Nanobody variants against a Flavobacterium plasmid stabilization protein

The target, plasmid stabilization protein from Flavobacterium: MVGKIKIIFTPQVIDFLDNLVQILYKEEYFGFIESAEDYVIKIYYVIPDIIKLGIHKKTLQSLKYLGSNYIFYKSNKRTIWYIFFEKKNHNYLITSILNNHCEEAKDL

The starting nanobody, numbered sequentially along its chain: QLQLVESGGGLVQAGGSLRLSCTASGSNYNMGWFRQGPGKEREFVAYILWYNDSTYYADSVKGRFTISRDNAKNTLYLQMNSLKSEDTAVYYCAAAKYRPNSDMVWGKGTRVTVSS

Here is the predicted structure of the unmutated complex.
Amino acid sequence: MVGKIKIIFTPQVIDFLDNLVQILYKEEYFGFIESAEDYVIKIYYVIPDIIKLGIHKKTLQSLKYLGSNYIFYKSNKRTIWYIFFEKKNHNYLITSILNNHCEEAKDL
Amino acid sequence: QLQLVESGGGLVQAGGSLRLSCTASGSNYNMGWFRQGPGKEREFVAYILWYNDSTYYADSVKGRFTISRDNAKNTLYLQMNSLKSEDTAVYYCAAAKYRPNSDMVWGKGTRVTVSS
């Protein structure tokens, strides 16, 4: 069933990604806002690709409030993004995103 | 239009090794390998992201298979070590554009047979 999935982002996740662009630029991780936008867009675009591989993991019970399942995305050598979602049939609702530097990620 | 050409399949004894290659007619694609064994559905094997070479593996091949790419030659590789009879399958090169919900482009496949 490759390529026939529907991905929906919650407003909270969309807001997080929008705010992340501003944070990355203001904190001078990137010299141009377009570079921060490109970094964040890669997170957004990778989600369907990784979900289509069928390799998601079940979320630890202590973290299920973030979403029942998750995938990971290594954006560079130091940063791993965790993308949480609920799955029903071919529909995926993206409910939370955090990285390995967040307190919540200690047990991931 | 993207074209994918696999090579490197063949007959090998259990415990042996093979290296699969996939030459792409373009760049800027996330790429990977899937396989289909006799009477089974096509399953994920390994995947590599174009922009930073991050890799993903099916649990059944972790530690035995290594995916890599040569960007100068637009060529994807799968080094398969410690081969087992359950690795017998047609192996397909696959690529997807760097965009949500893009369709996978598939090669024609290369057969790997692992004998005991």

Every structure and outcome here is a computed prediction, and none rests on a binding measurement.

1. What does Y98R do in the binder's CDR3 loop, where the tyrosine has no known partners because the starting design cannot be placed reliably on the target? Predicted binding is about unchanged, and the start remains the running best. Trading an aromatic ring for a positive charge leaves the placement uncertain.

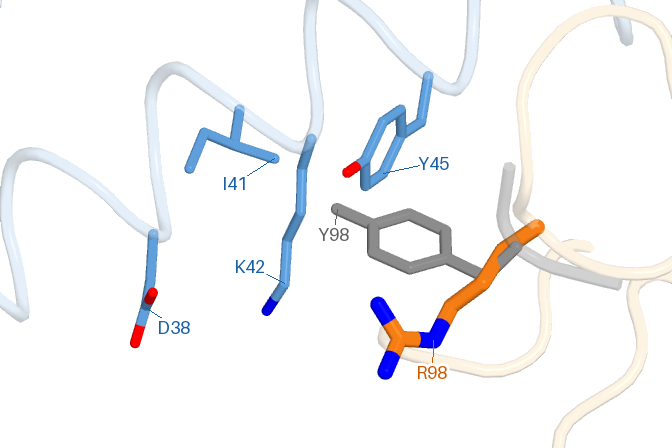
Y98R near target D38, I41, K42 and Y45, with the old side chain gray, the new one orange and target residues blue. Dashes in these pictures mark polar contacts in a single prediction; the text goes by what most predictions agree on, which may be fewer bonds.

2. How does L49E fare at the beginning of CDR2, where the leucine's partners are likewise unknown? The mutant ranks worse and is set aside. It also lacks a dependable pose, so contacts cannot explain the cost of replacing a hydrophobic side chain with an acid.

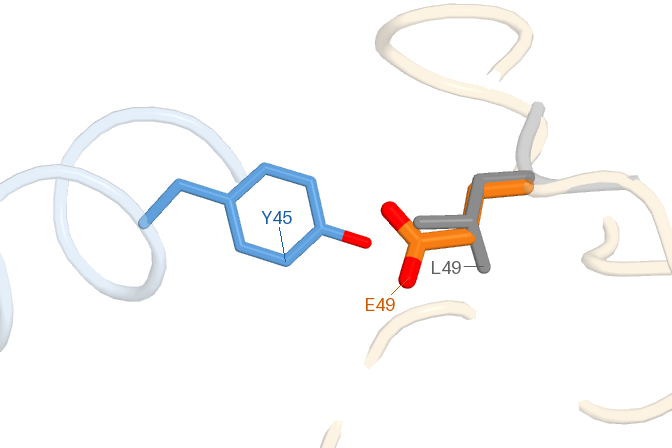
L49E near target Y45, with the old binder laid onto the new pose.

3. What about P100F, which replaces a CDR3 proline that has no established contacts? The swap is predicted to boost binding greatly, and this mutant becomes the running best. A well-defined complex appears, with binder F100 against target strand residues I7 and F9 and helix residues Y44, Y45 and P48. The ring probably anchors the loop in this hydrophobic patch.

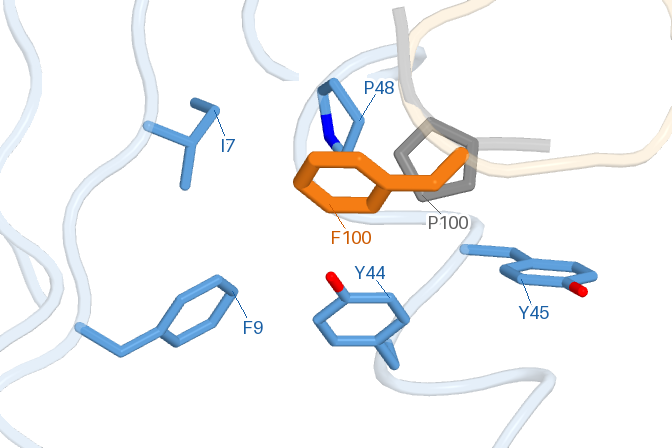
P100F among target I7, F9, Y44, Y45 and P48.

4. What happens with N101I and M104I, both in CDR3? Binder N101 rests on target P48 and hydrogen-bonds to K52 and the backbone of I5, while binder M104 has no regular partner. The pair ranks far worse and is dropped. No reliable pose remains, perhaps because isoleucine cannot supply asparagine's side-chain hydrogen bonds, though either swap could be responsible.

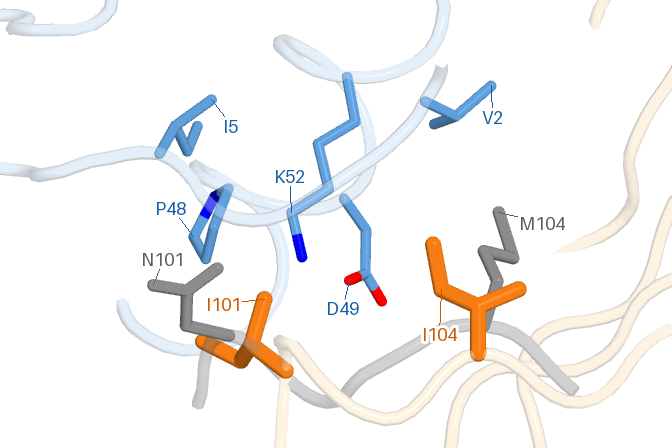
N101I and M104I laid onto the earlier pose, near target V2, I5, P48, D49 and K52.

5. What does M104F do alone, given that the methionine makes no lasting contact? It is expected to reduce affinity and is not kept. The new ring reaches target K52, but binder F100 loses target F9 and Y44, and binder Y98 loses target Y45. Binder K62 also nears the like charge of target K57. The added contact seems to come at the expense of the loop's fit.

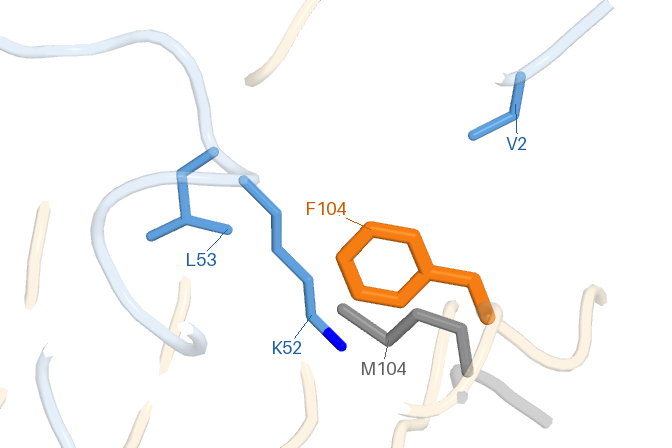
M104F near target V2, K52 and L53.

6. How does F100E affect the complex, putting an acid where the ring meets target I7, F9, Y44, Y45 and P48? It is predicted to destabilize the complex, so the phenylalanine stays. The pose shifts, and the glutamate only grazes target D49 and K52. Binder N101 gains a backbone hydrogen bond to target K4, but binder L49, Y98 and N101 all lose packing. A charge is probably ill suited to the hydrophobic patch.

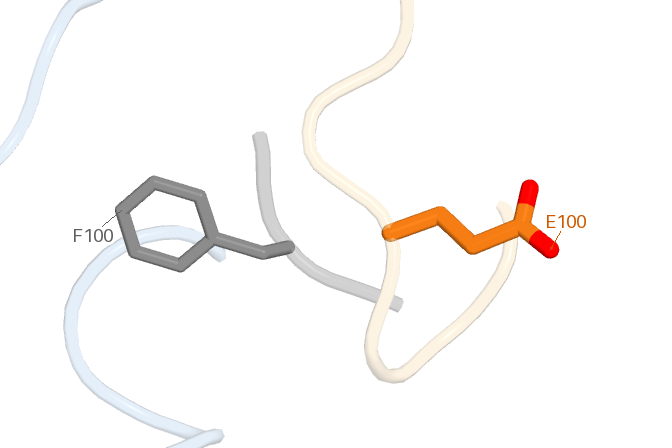
F100E with the old binder laid onto the new pose and no target residue close enough to draw.

7. What follows from Y47I with F100W? Binder Y47, just before CDR2, leans on target L53, and binder F100 fills the hydrophobic patch. The mutant is predicted to diminish binding sharply and is discarded. It cannot be positioned with confidence. Tryptophan may be too bulky, or the tyrosine may be missed, but the two effects are not separated.

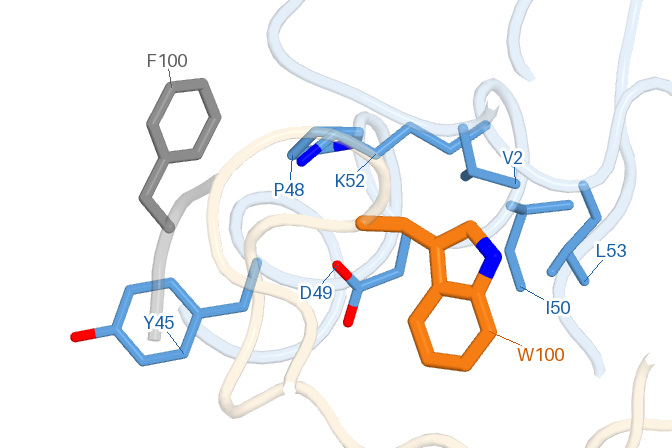
F100W laid onto the earlier pose, with target V2, Y45, P48, D49, I50, K52 and L53.

8. How do Y98M and N101I fare together, replacing residues that touch target Y45 and target I5, P48 and K52, respectively? They rank far worse, and the running best stands. The pose again becomes uncertain. Both mutants carrying N101I share this fate, which casts suspicion on that swap without isolating it.

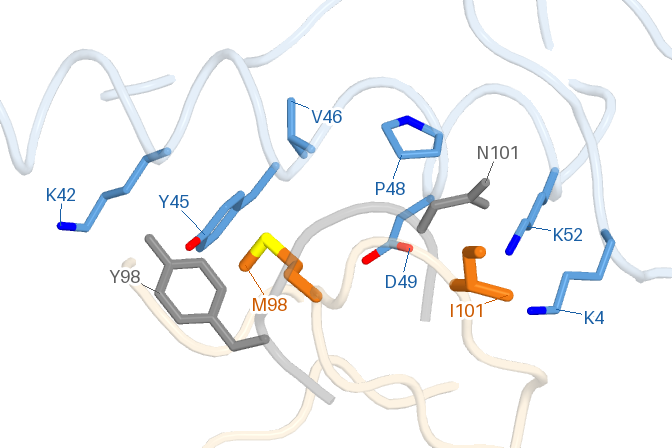
Y98M and N101I laid onto the earlier pose, near target K4, K42, Y45, P48 and K52.

9. What comes of Y56A plus D103G? Binder Y56, at the far end of CDR2, lies against target I50, L53, I55 and F72 and hydrogen-bonds to the F72 backbone, whereas D103 in CDR3 has no steady partner. The pair is expected to reduce affinity greatly and is left behind. No trustworthy pose survives. Alanine probably cannot cover that broad hydrophobic surface, and glycine may also loosen CDR3.

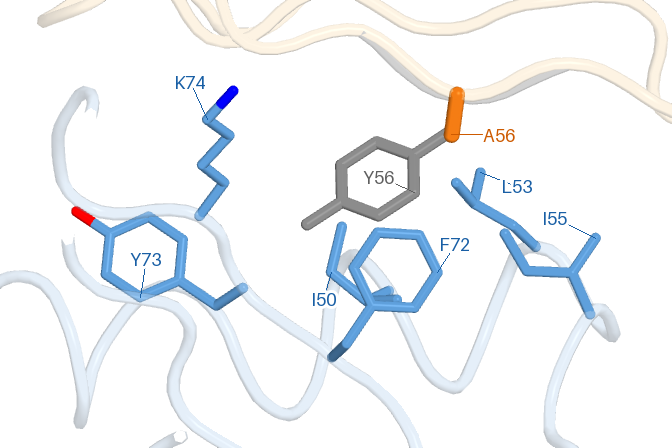
Y56A laid onto the earlier pose, near target I50, L53, I55 and F72.

10. What if Y98F removes the hydroxyl from the ring touching target Y45, while F100I puts a branched side chain in the hydrophobic patch? The mutant is predicted to destabilize the complex severely and is not retained. Binder F98 keeps target Y45, and binder Y51 picks up target Y73. However, binder I100 holds only target P48, which binder N101 loses. Poor filling of the patch is the likelier cause.

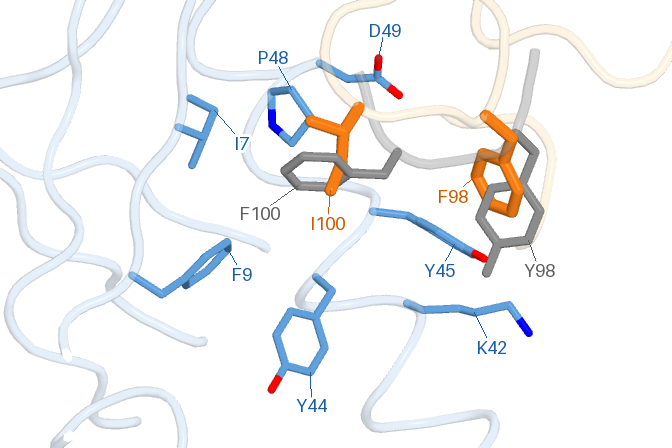
F100I and Y98F near target I7, F9, K42, Y44, Y45 and P48.

11. What does Y98D do alongside M104F, replacing the tyrosine on target Y45 and the unengaged methionine? The pair is expected to enhance affinity, and both swaps enter the running best. Binder D98 lies against target K42 and forms a salt bridge with it, binder F104 meets target K52, and binder Y51 gains packing and a hydrogen bond with target Y73. Since M104F alone ranks worse, Y98D appears to make the difference in this setting.

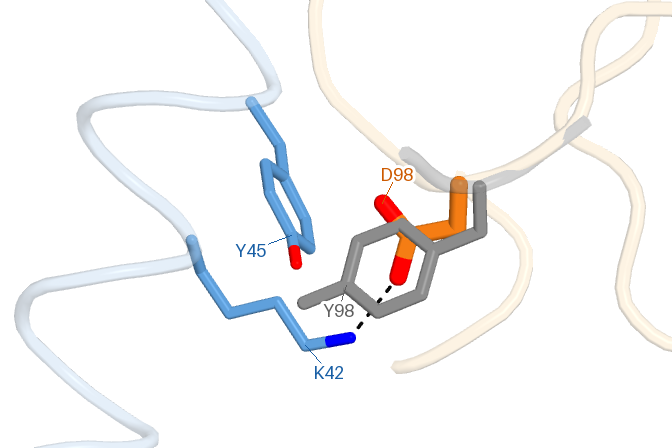
Y98D beside target K42 and Y45.

12. How does D98F compare, exchanging the acid paired with target K42 for a ring? It ranks about level, so the aspartate stays. Binder F98 lies against target K42 and Y45, binder Y47 gains target I50, and binder R99 leaves target Y45. Packing can apparently stand in for the salt bridge. The contacts do not explain why phenylalanine fares better here than the similar tyrosine in mutant 5.

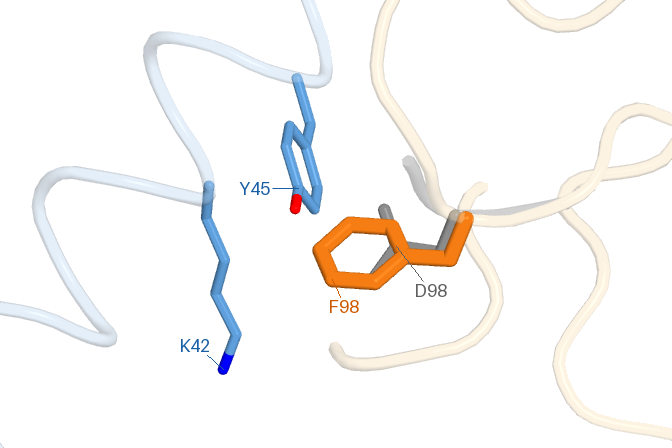
D98F beside target K42 and Y45.

13. What results from Y51W with K97E? In CDR2, Y51 touches target K42 and Y73 and hydrogen-bonds to the latter, while K97 in CDR3 has no consistent target contact. The mutant is predicted to stabilize the complex and takes over as the running best. Binder W51 keeps those interactions and adds target V46. Binder Y47 gains target I50, though binder D98 and R99 lose some packing. The larger ring plausibly helps, but binder E97 could contribute through its charge despite lacking a direct partner.

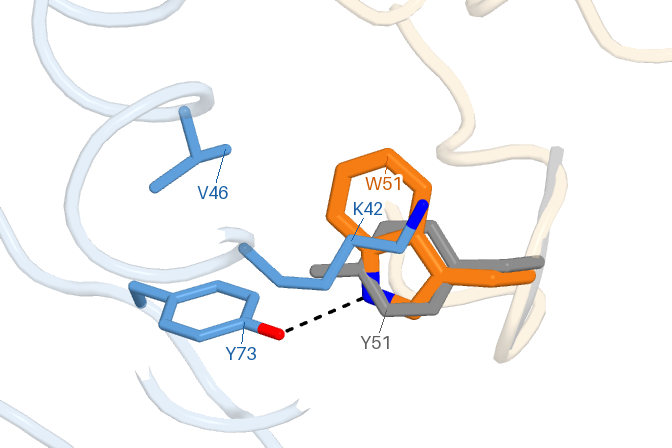
Y51W among target K42, V46 and Y73.

14. What is the effect of W51D and F100L, which replace the ring on target K42, V46 and Y73 and the ring in the hydrophobic patch? The mutant ranks far worse and is dropped. Binder D51 makes a salt bridge to target K42 but loses V46 and Y73. Binder L100 retains only target Y45, and binder N101 lets go of target I5 and P48. A charge pair seems a poor substitute for so much packing.

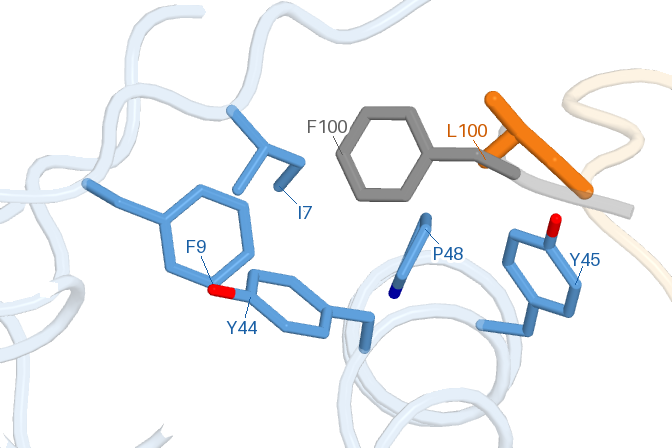
F100L near target I7, F9, Y44, Y45 and P48.

15. What about W51V with N101D, where the old residues engage target K42, V46 and Y73 and target I5, P48 and K52, respectively? The swaps are predicted to diminish binding, and neither is kept. Binder V51 reaches only target K42, and binder D101 has just a backbone hydrogen bond to target K52. Contacts rearrange elsewhere: binder D98 pairs with target K4, for example, while binder Y47 loses target D49 and binder F34 loses target L53. Shorter reach and altered hydrogen bonding may both matter.

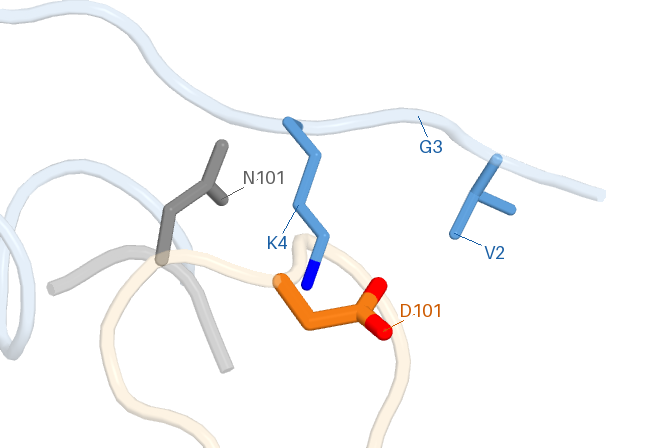
N101D near target V2, G3 and K4, with the old binder laid onto the new pose.

16. How does CDR2 respond to W51L and S54N? The tryptophan spans target K42, V46 and Y73, and the serine hydrogen-bonds to the backbone of target K74. The pair is expected to reduce affinity steeply, leaving the running best in place. Binder N54 preserves that hydrogen bond, but binder L51 touches only target K42, so losing the aromatic ring is the more probable cause.

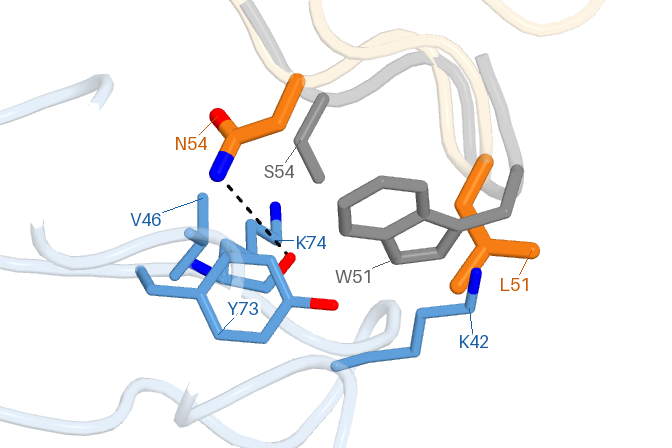
W51L and S54N near target K42, V46, Y73 and K74.

17. What do R99L and F100L do in CDR3, where the arginine merely brushes target Y45 and the phenylalanine occupies the hydrophobic patch? The mutant ranks worse and is set aside. Binder L99 settles on target Y45, but binder L100 has no lasting contact. Binder D98 loses its salt bridge, and binder N101 loses target I5 and P48. This suggests that the phenylalanine also holds its neighbors in place.

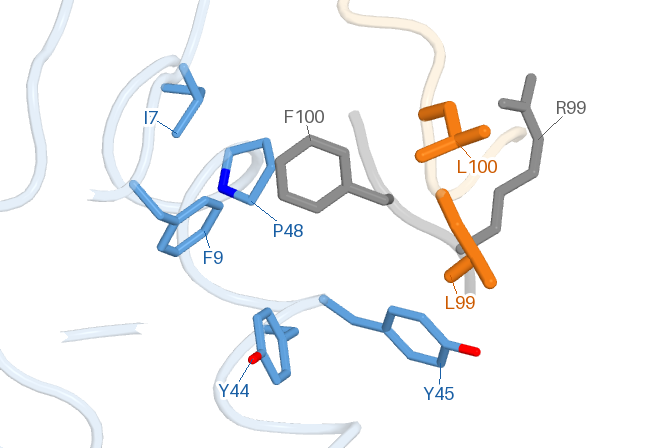
F100L and R99L near target I7, F9, Y44, Y45 and P48.

The best design overall is mutant 13, which carries Y51W, K97E, Y98D, P100F and M104F. It ranks far better than the start and has a confidently predicted interface.

Its sequence: QLQLVESGGGLVQAGGSLRLSCTASGSNYNMGWFRQGPGKEREFVAYILWWNDSTYYADSVKGRFTISRDNAKNTLYLQMNSLKSEDTAVYYCAAAEDRFNSDFVWGKGTRVTVSS

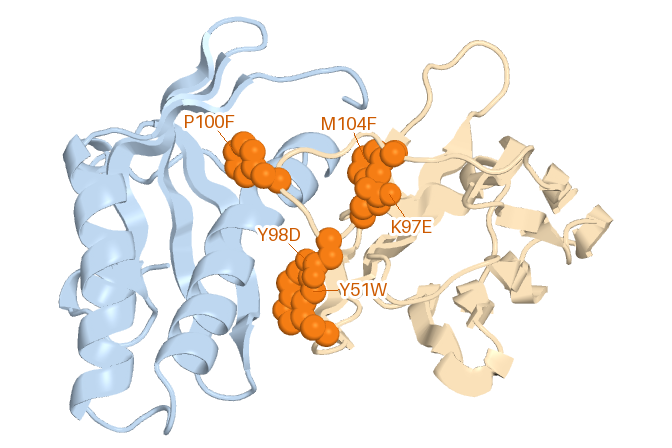
The whole final complex, with the target pale blue, the binder pale orange and side chains that differ from the start as orange spheres.

The predictions favor, above all, phenylalanine at binder position 100, set against target I7, F9, Y44, Y45 and P48. Beside it, they favor asparagine at 101 for hydrogen bonds to target K52 and the I5 backbone. Around CDR2 they favor large aromatics: tryptophan at 51 across target K42, V46 and Y73, and tyrosine at 56 over target I50, L53, I55 and F72. The evidence for binder positions 51, 56 and 101 comes from paired swaps and is less certain.

Binder position 98 accepts either an aspartate that pairs with target K42 or a phenylalanine that lies against it, and binder F104 appears in a favored design only alongside one of these. In the final model, binder F34, F44 and Y47 also gather around target L53, while binder N52 and S54 hydrogen-bond to the target strand backbone around K74.

The predictions disfavor mutants that put an acid, an aliphatic side chain or tryptophan at binder position 100, strip the ring from 47, 51 or 56, or replace the asparagine at 101. A new salt bridge or peripheral contact is not expected to repay the loss of that central aromatic packing.